Student: The target is the ribonuclease toxin immunity protein CdiI: MSDNFRVVLDDKFLPVQVFFNAIPDRRFIDTLMAFESGSGAGFNDACCSFPGEEEFDEEPLTGVEFAIKDEKVVIGSQDFLWVLEKACKAYLDDYPSMADQIAELLPKIRAKVSSLI

The starting minibinder is: SRELRPLSPEQEERWEGIREALRDAAEAARRAHAEGRAVPEEDKDEFRRRLRDNGIDPDVSPVEVKEALRLGRKSAEDPEALDRFLDDVREDL

The predicted pose of the binder on its target:
């Protein structure tokens, strides 16, 4: 395990772990803003997609899909928000001045994700 | 960030190939989405090949084409999102 991971999760959630650890610090707030808009993101090794972002002939997503290489997992809103809050806590250890902005974003992200799932 | 890291001439050539492949993928996805169809898998494979030729192995990092396609489908909502993504890809070269 790397000692600079934001989150460490069970092996079955590896794509979720890789995604949140791959977000560059410079893009962390922008990524939260994308989540508020119901949009996923992608960083080198990992990406996530929200319901409504599917390609035309793909089955509708029933949650937030995280993918690395050929592995993917779909998680529901409760698990997504739980992991997001852990990632935010780790980010705020390094960037405590962003606490108020993140505190404003999290309820909006919760509302958006709950509306999509 | 608007301020971009300088690239060597070799890196600049690879970057141009990567950028063009990802922009082409996003445009293909924009058009397919507007027409209610998927981008053909052979076209996705060609975008992956172009990335491999320029140093991004899609078997190791499959995200770049997938993300370009997603951003193409969403380009009407956020026309600048692809450029932000491309800046991230460039910075990781």
């Amino acid at each position: 395990m790397s000692d600079n991971f934001r989150v460490v999760l069970d092996d079955k959630f590896l794509p979720v772990q890789v995604f949140f650890n791959a977000i560059p610090d410079r893009r962390f707030i922008d990524t939260l803003m994308a989540f508020e808009s119901g949009s996923g993101a992608g960083f080198n090794d990992a990406c996530c997609s929200f319901p409504g972002e599917e390609e035309f002939d793909e089955e509708p997503l029933t949650g937030v899909e995280f993918a690395i290489k050929d592995e993917k997992v779909v998680i529901g809103s409760q698990d997504f928000l739980w992991v997001l809050e852990k990632a935010c806590k780790a980010y705020l250890d390094d960037y405590p001045s962003m606490a108020d902005q993140i505190a404003e974003l999290l309820p909006k992200i919760r509302a958006k994700v709950s509306s999509l799932i | 960030s608007r301020e971009l890291r300088p690239l060597s001439p070799e890196q600049e050539e690879r970057w141009e190939g990567i950028r063009e492949a990802l922009r082409d993928a996003a445009e293909a996805a924009r058009r397919a989405h507007a027409e209610g169809r998927a981008v053909p898998e052979e076209d996705k494979d060609e975008f992956r090949r172009r990335l491999r030729d320029n140093g991004i192995d899609p078997d190791v990092s499959p995200v770049e084409v997938k993300e370009a396609l997603r951003l193409g489908r969403k380009s009407a909502e956020d026309p600048e999102a692809l450029d932000r993504f491309l800046d991230d890809v460039r910075e990781d070269l």

Tutor: All structures and changes in binding here are predicted, not measured.

Student: What does Val63→Leu/Lys74→Ile do to the binder?

Tutor: The calculation strongly disfavors it, finding no reliable binding mode. In helix 3, Val63 rests against target Gly42 and Asn44 through Ala46, while Lys74 bonds to target Ser39 and Glu53. Leucine may crowd its site and isoleucine cannot make polar bonds, but their effects are inseparable here.

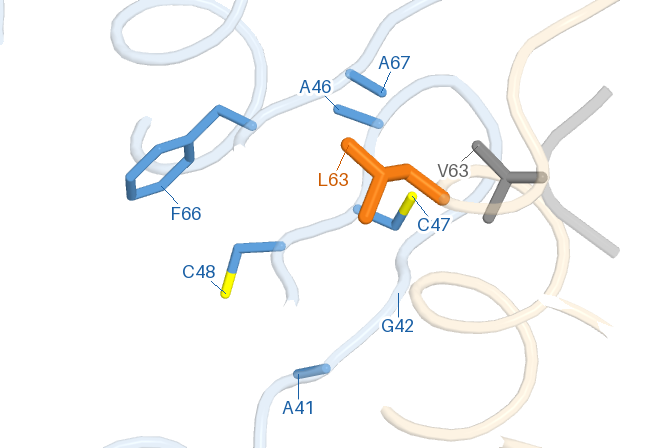
Val63→Leu overlaid on the earlier pose near target Gly42 and Ala46, with the old side chain gray, the new orange and target residues blue. The close-ups each come from a single predicted structure, whose polar contacts are dashed; some don't hold up in repeat predictions, and the text doesn't count them.

Student: And Arg70→Thr?

Tutor: It is heavily disfavored, with no dependable pose. Arg70, in helix 3, hydrogen-bonds to the target's Gly40 backbone and forms a salt bridge with its Glu53. Threonine probably lacks the necessary reach and charge.

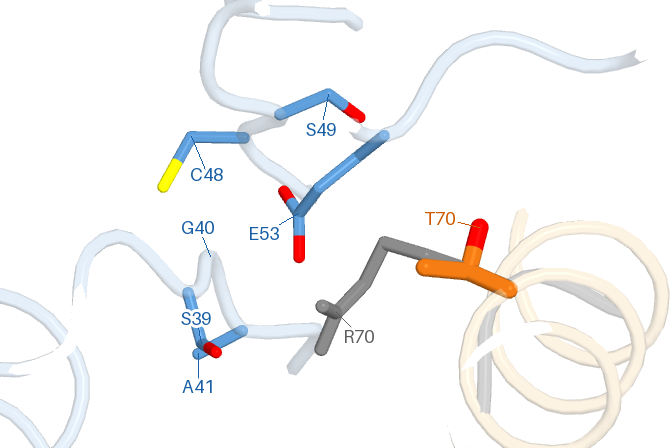
Arg70→Thr overlaid on the earlier pose near target Gly40 and Glu53.

Student: How does Ala38→Arg fare?

Tutor: The calculation favors it, making it the running best. This loop alanine touches only target Glu55. Arginine also reaches target Phe56 and hydrogen-bonds to the backbone there and at Asp57. A long, positive side chain plausibly suits this acidic loop.

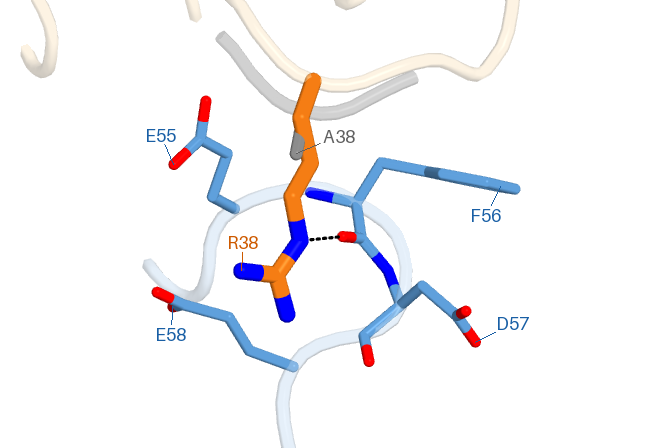
Ala38→Arg beside target Glu55, Phe56 and Asp57.

Student: What about Glu64→Ala/Glu67→Gln?

Tutor: This is favored and becomes the running best. Both lie in helix 3, where position 64 has no lasting target contact either way. Glu67 grazes target Ala41 and Gly42, whereas glutamine settles against Ala41. Binder Asp59 also gains a salt bridge with target Lys69. Shedding negative charge near an acidic target may help, though neither mutation is isolated.

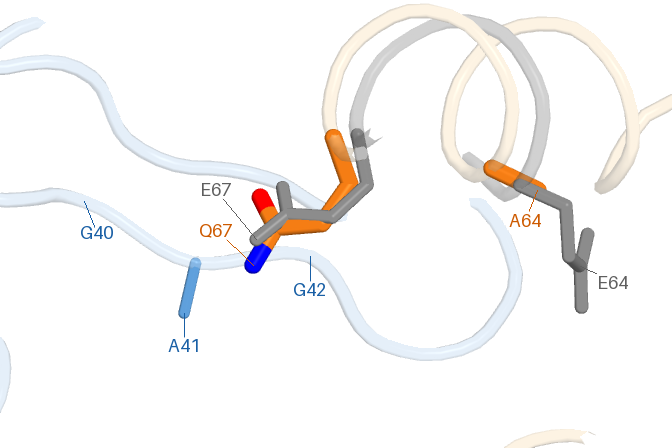
Glu64→Ala/Glu67→Gln with target Gly40, Ala41 and Gly42.

Student: Arg73→Tyr/Asp92→Asn?

Tutor: The pair is strongly disfavored, leaving the pose uncertain. Arg73 in helix 3 hydrogen-bonds to the target's Glu53 backbone and touches its Glu55, while Asp92 in helix 4 pairs with target Arg26. Each mutation removes a complementary charge, so either could matter.

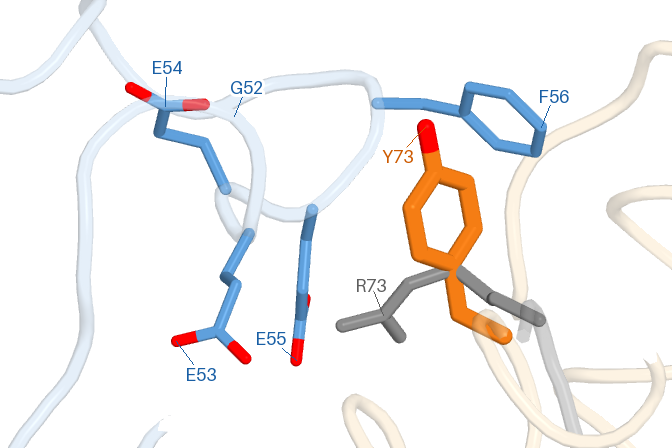
Arg73→Tyr near target Glu53 and Glu55.

Student: What happens with Lys66→Arg/Glu91→Ile?

Tutor: It is sharply disfavored, and no credible complex emerges. Lys66 in helix 3 lies against target Cys47 and hydrogen-bonds to target Ser49. Glu91 in helix 4 only brushes target Arg26 and Arg27. Arginine's broader tip may fit poorly, or the lost acid may matter.

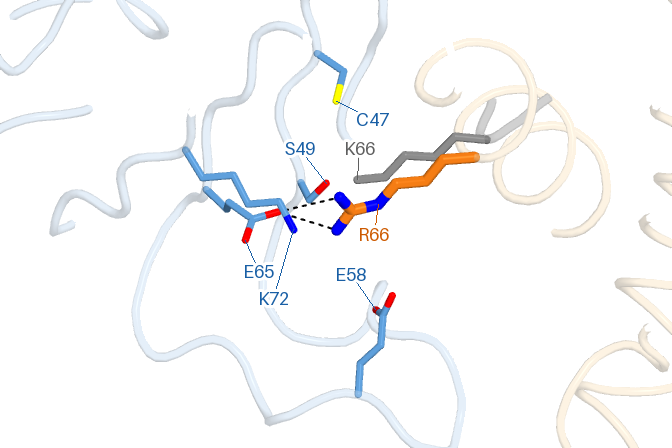
Lys66→Arg near target Cys47, Ser49 and Glu65.

Student: And Val60→His/Val63→Ser?

Tutor: The calculation disfavors this by a wide margin, although a pose survives. Val60 in helix 3 touches target Asn44, and Val63 touches target Gly42 and Asp45. Both replacements contact only Asp45, and binder Lys66 and Arg70 each lose hydrogen bonding. Despite new salt bridges elsewhere, polar groups may seat this end of the helix less well.

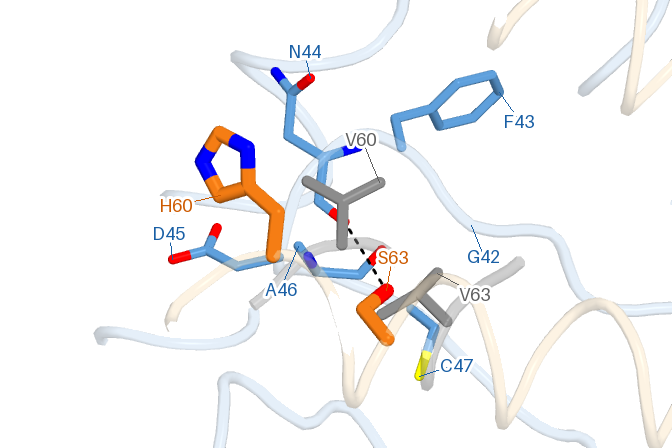
Val60→His/Val63→Ser near target Gly42, Asn44 and Asp45.

Student: How about Gly36→Leu/Asp88→Trp?

Tutor: It is heavily disfavored, without a trustworthy pose. Loop residue Gly36 skims target Phe56, and Asp88 in helix 4 forms a salt bridge with target Arg27. Tryptophan cannot keep that bridge, and leucine might strain the loop.

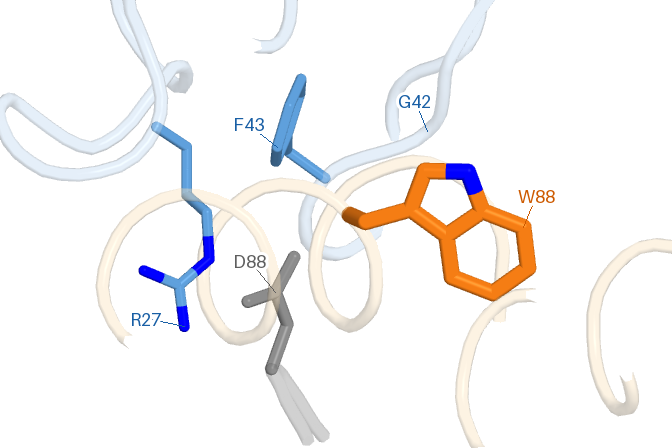
Asp88→Trp overlaid on the earlier pose near target Arg27 and Phe43.

Student: Arg38→Glu?

Tutor: This is strongly disfavored, and the pose becomes unreliable. Arg38 lies along target Glu55 and Phe56, where glutamate is probably repelled by the acidic loop. The predicted order of arginine, then alanine, then glutamate fits a preference for positive charge.

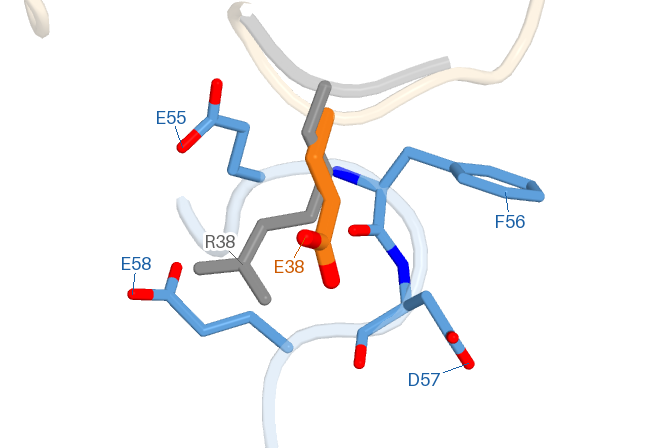
Arg38→Glu overlaid on the earlier pose near target Glu55 through Glu58.

Student: What does Lys66→Tyr do?

Tutor: The calculation disfavors it greatly and settles on no clear pose. A rigid, neutral ring presumably cannot reproduce lysine's fit against target Cys47 and its bond to target Ser49.

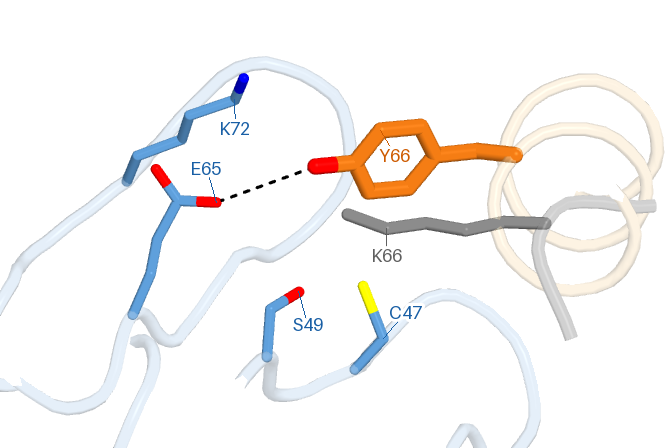
Lys66→Tyr near target Cys47 and Ser49.

Student: And Lys66→Arg/Arg70→Glu?

Tutor: The mutant is sharply disfavored, with no convincing placement. Arg70 bonds to the target's Gly40 and Cys48 backbones and pairs with its Glu53, which glutamate would likely repel. That could suffice, so arginine's own effect at 66 remains unclear.

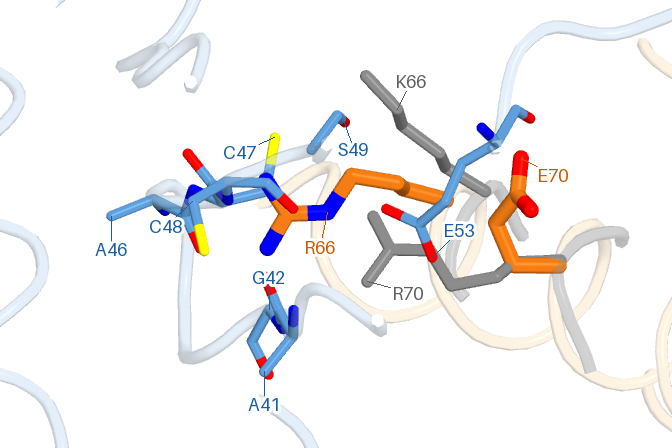
Lys66→Arg/Arg70→Glu overlaid on the earlier pose near target Cys47, Cys48 and Glu53.

Student: What about Arg23→Leu/Asp92→Gly?

Tutor: It is favored, and takes over as the running best. Position 23 in helix 1 has no persistent target contact before or after, and glycine gives up Asp92's salt bridge to target Arg26. Binder Lys66 trades target Ser49 for a salt bridge with target Glu65. These contacts do not clearly explain the gain, but Asp92's bridge appears dispensable.

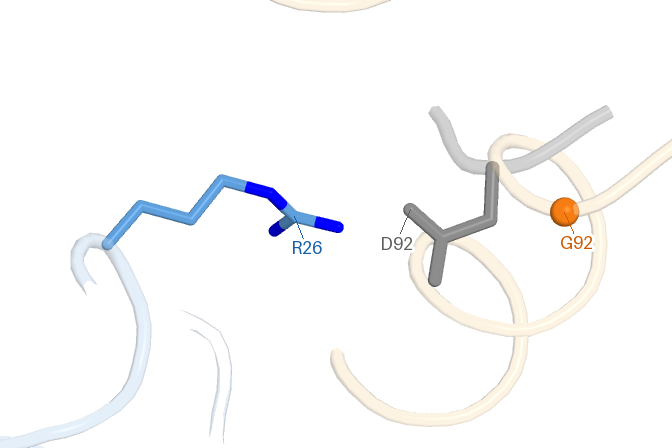
Asp92→Gly near target Arg26.

Student: Arg70→Ser?

Tutor: The calculation strongly disfavors it, yielding no secure pose. Like threonine, serine is short and neutral, and probably cannot replace arginine's bonds to target Gly40 and Glu53.

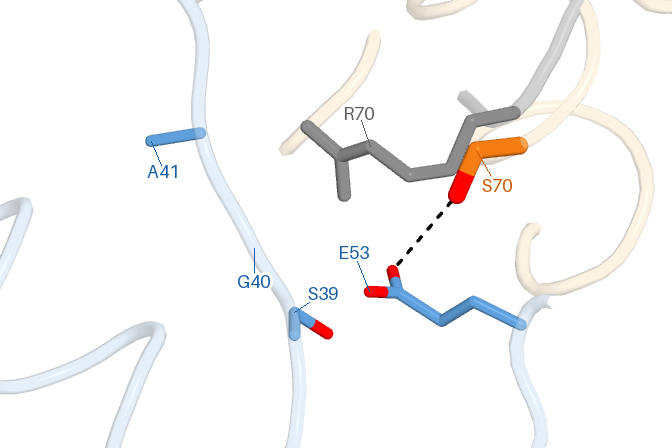
Arg70→Ser near target Gly40 and Glu53.

Student: How does Glu3→Asp/Lys74→Glu fare?

Tutor: It is heavily disfavored, and the binding mode is left in doubt. Glu3, in a loop, makes no regular target contact, whereas Lys74 bonds to target Ser39 and Glu53. Reversing the charge beside Glu53 is the likelier cause, though it is not isolated.

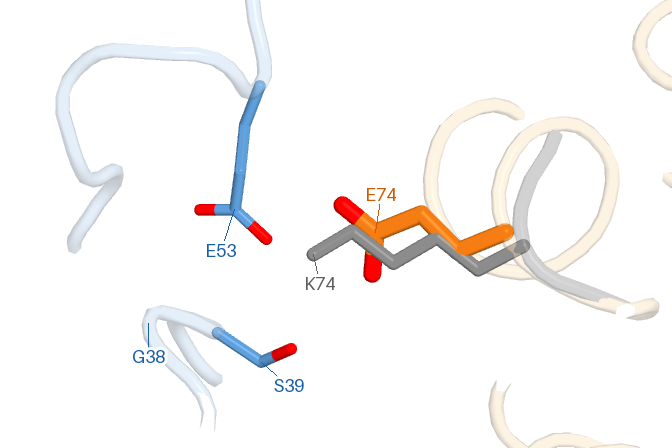
Lys74→Glu overlaid on the earlier pose near target Ser39 and Glu53.

Student: And Glu3→Arg?

Tutor: The calculation is essentially indifferent, so the running best stands. Neither side chain engages the target consistently, which may explain the tolerance, and helix 3 gains some contacts while losing others.

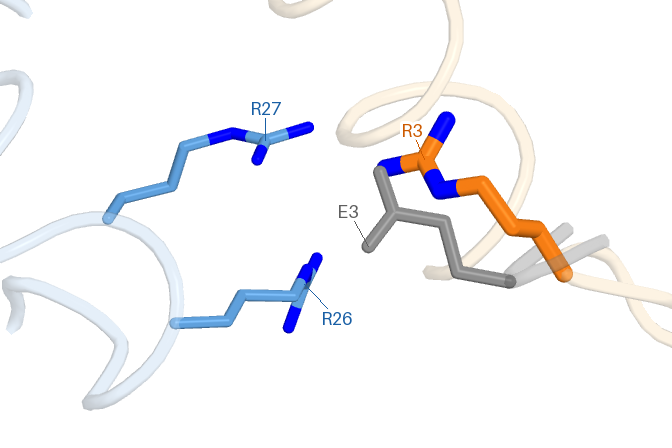
Glu3→Arg with target Arg26 and Arg27.

Student: What happens with Asp59→Glu/Gln67→Arg?

Tutor: This is favored by the calculation and becomes the running best. Loop residue 59 keeps its salt bridge to target Lys69, though it now nears the like-charged target Asp45. Gln67 touches target Ala41 and Gly42, while arginine extends across the target's Gly40, Ala41 and Cys47, hydrogen-bonds to its Gly40 backbone and Ser49, and pairs with its Glu53.

The pose shifts: binder His33 meets target Phe56 and binder Leu69 meets target Glu55, while binder Arg38 and Val39 leave Glu55. Arg67's network is a plausible reason for the gain, but Glu59 may contribute.

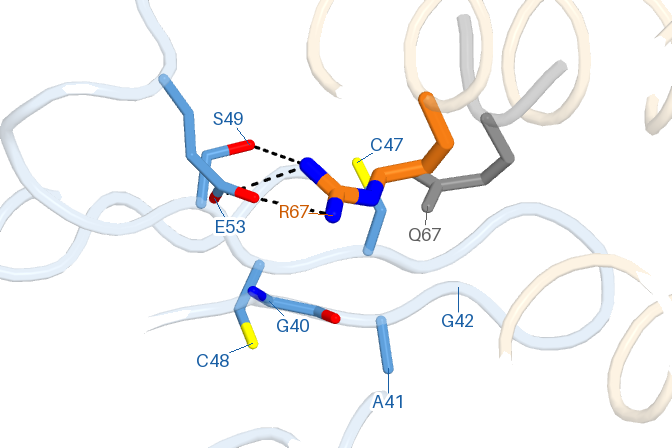
Gln67→Arg among target Gly40, Ala41, Cys47, Ser49 and Glu53.

Student: And His33→Leu/Arg67→Ile?

Tutor: It is strongly disfavored, with no well-defined pose. Isoleucine cannot supply Arg67's hydrogen bonds or salt bridge, and leucine in helix 1 may fit target Phe56 less well than histidine does.

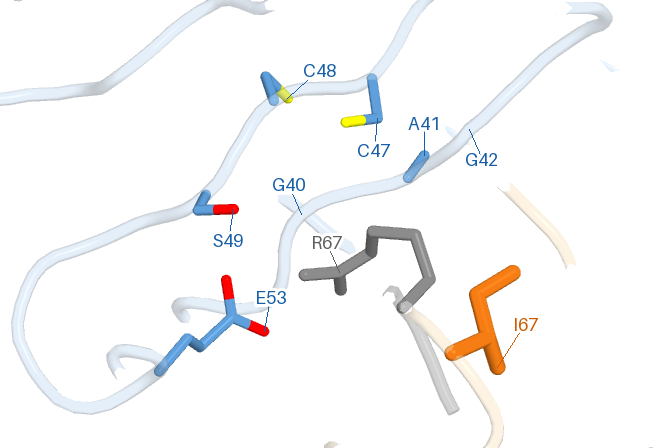
Arg67→Ile near target Gly40, Ser49 and Glu53.

Student: Which design is best overall?

Tutor: The one carrying Arg23→Leu/Ala38→Arg/Asp59→Glu/Glu64→Ala/Glu67→Arg/Asp92→Gly. It is strongly favored over the start, with a confidently predicted interface: SRELRPLSPEQEERWEGIREALLDAAEAARRAHAEGRRVPEEDKDEFRRRLRDNGIDPEVSPVAVKRALRLGRKSAEDPEALDRFLDDVREGL

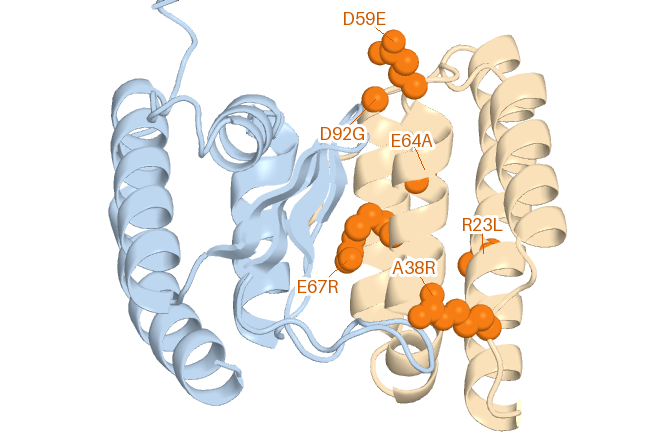
The final complex, with the target pale blue, the binder pale orange and side chains that differ from the start as orange spheres.

Student: What does this target want from a binder?

Tutor: The predictions favor long, positive side chains facing its acidic patch. In the final model, binder Lys66 pairs with target Glu65, Arg67 with target Glu53, and Arg70 with target Glu58 and Glu65, while binder Arg38 bonds to the target's Phe56 and Asp57 backbone. Single mutations support positions 38, 66 and 70. The case for Arg67, Arg73 and Lys74 rests on paired changes.

More tentatively, they favor compact valines at binder positions 60 and 63, against target Asn44 and Asp45, and acids facing the target's basic residues: Glu59 at Lys69, Asp88 at Arg27 and Glu91 at Arg26.

They argue against acids at binder positions 38 and 70, and probably 74, against short side chains at 70, and against tyrosine at 66.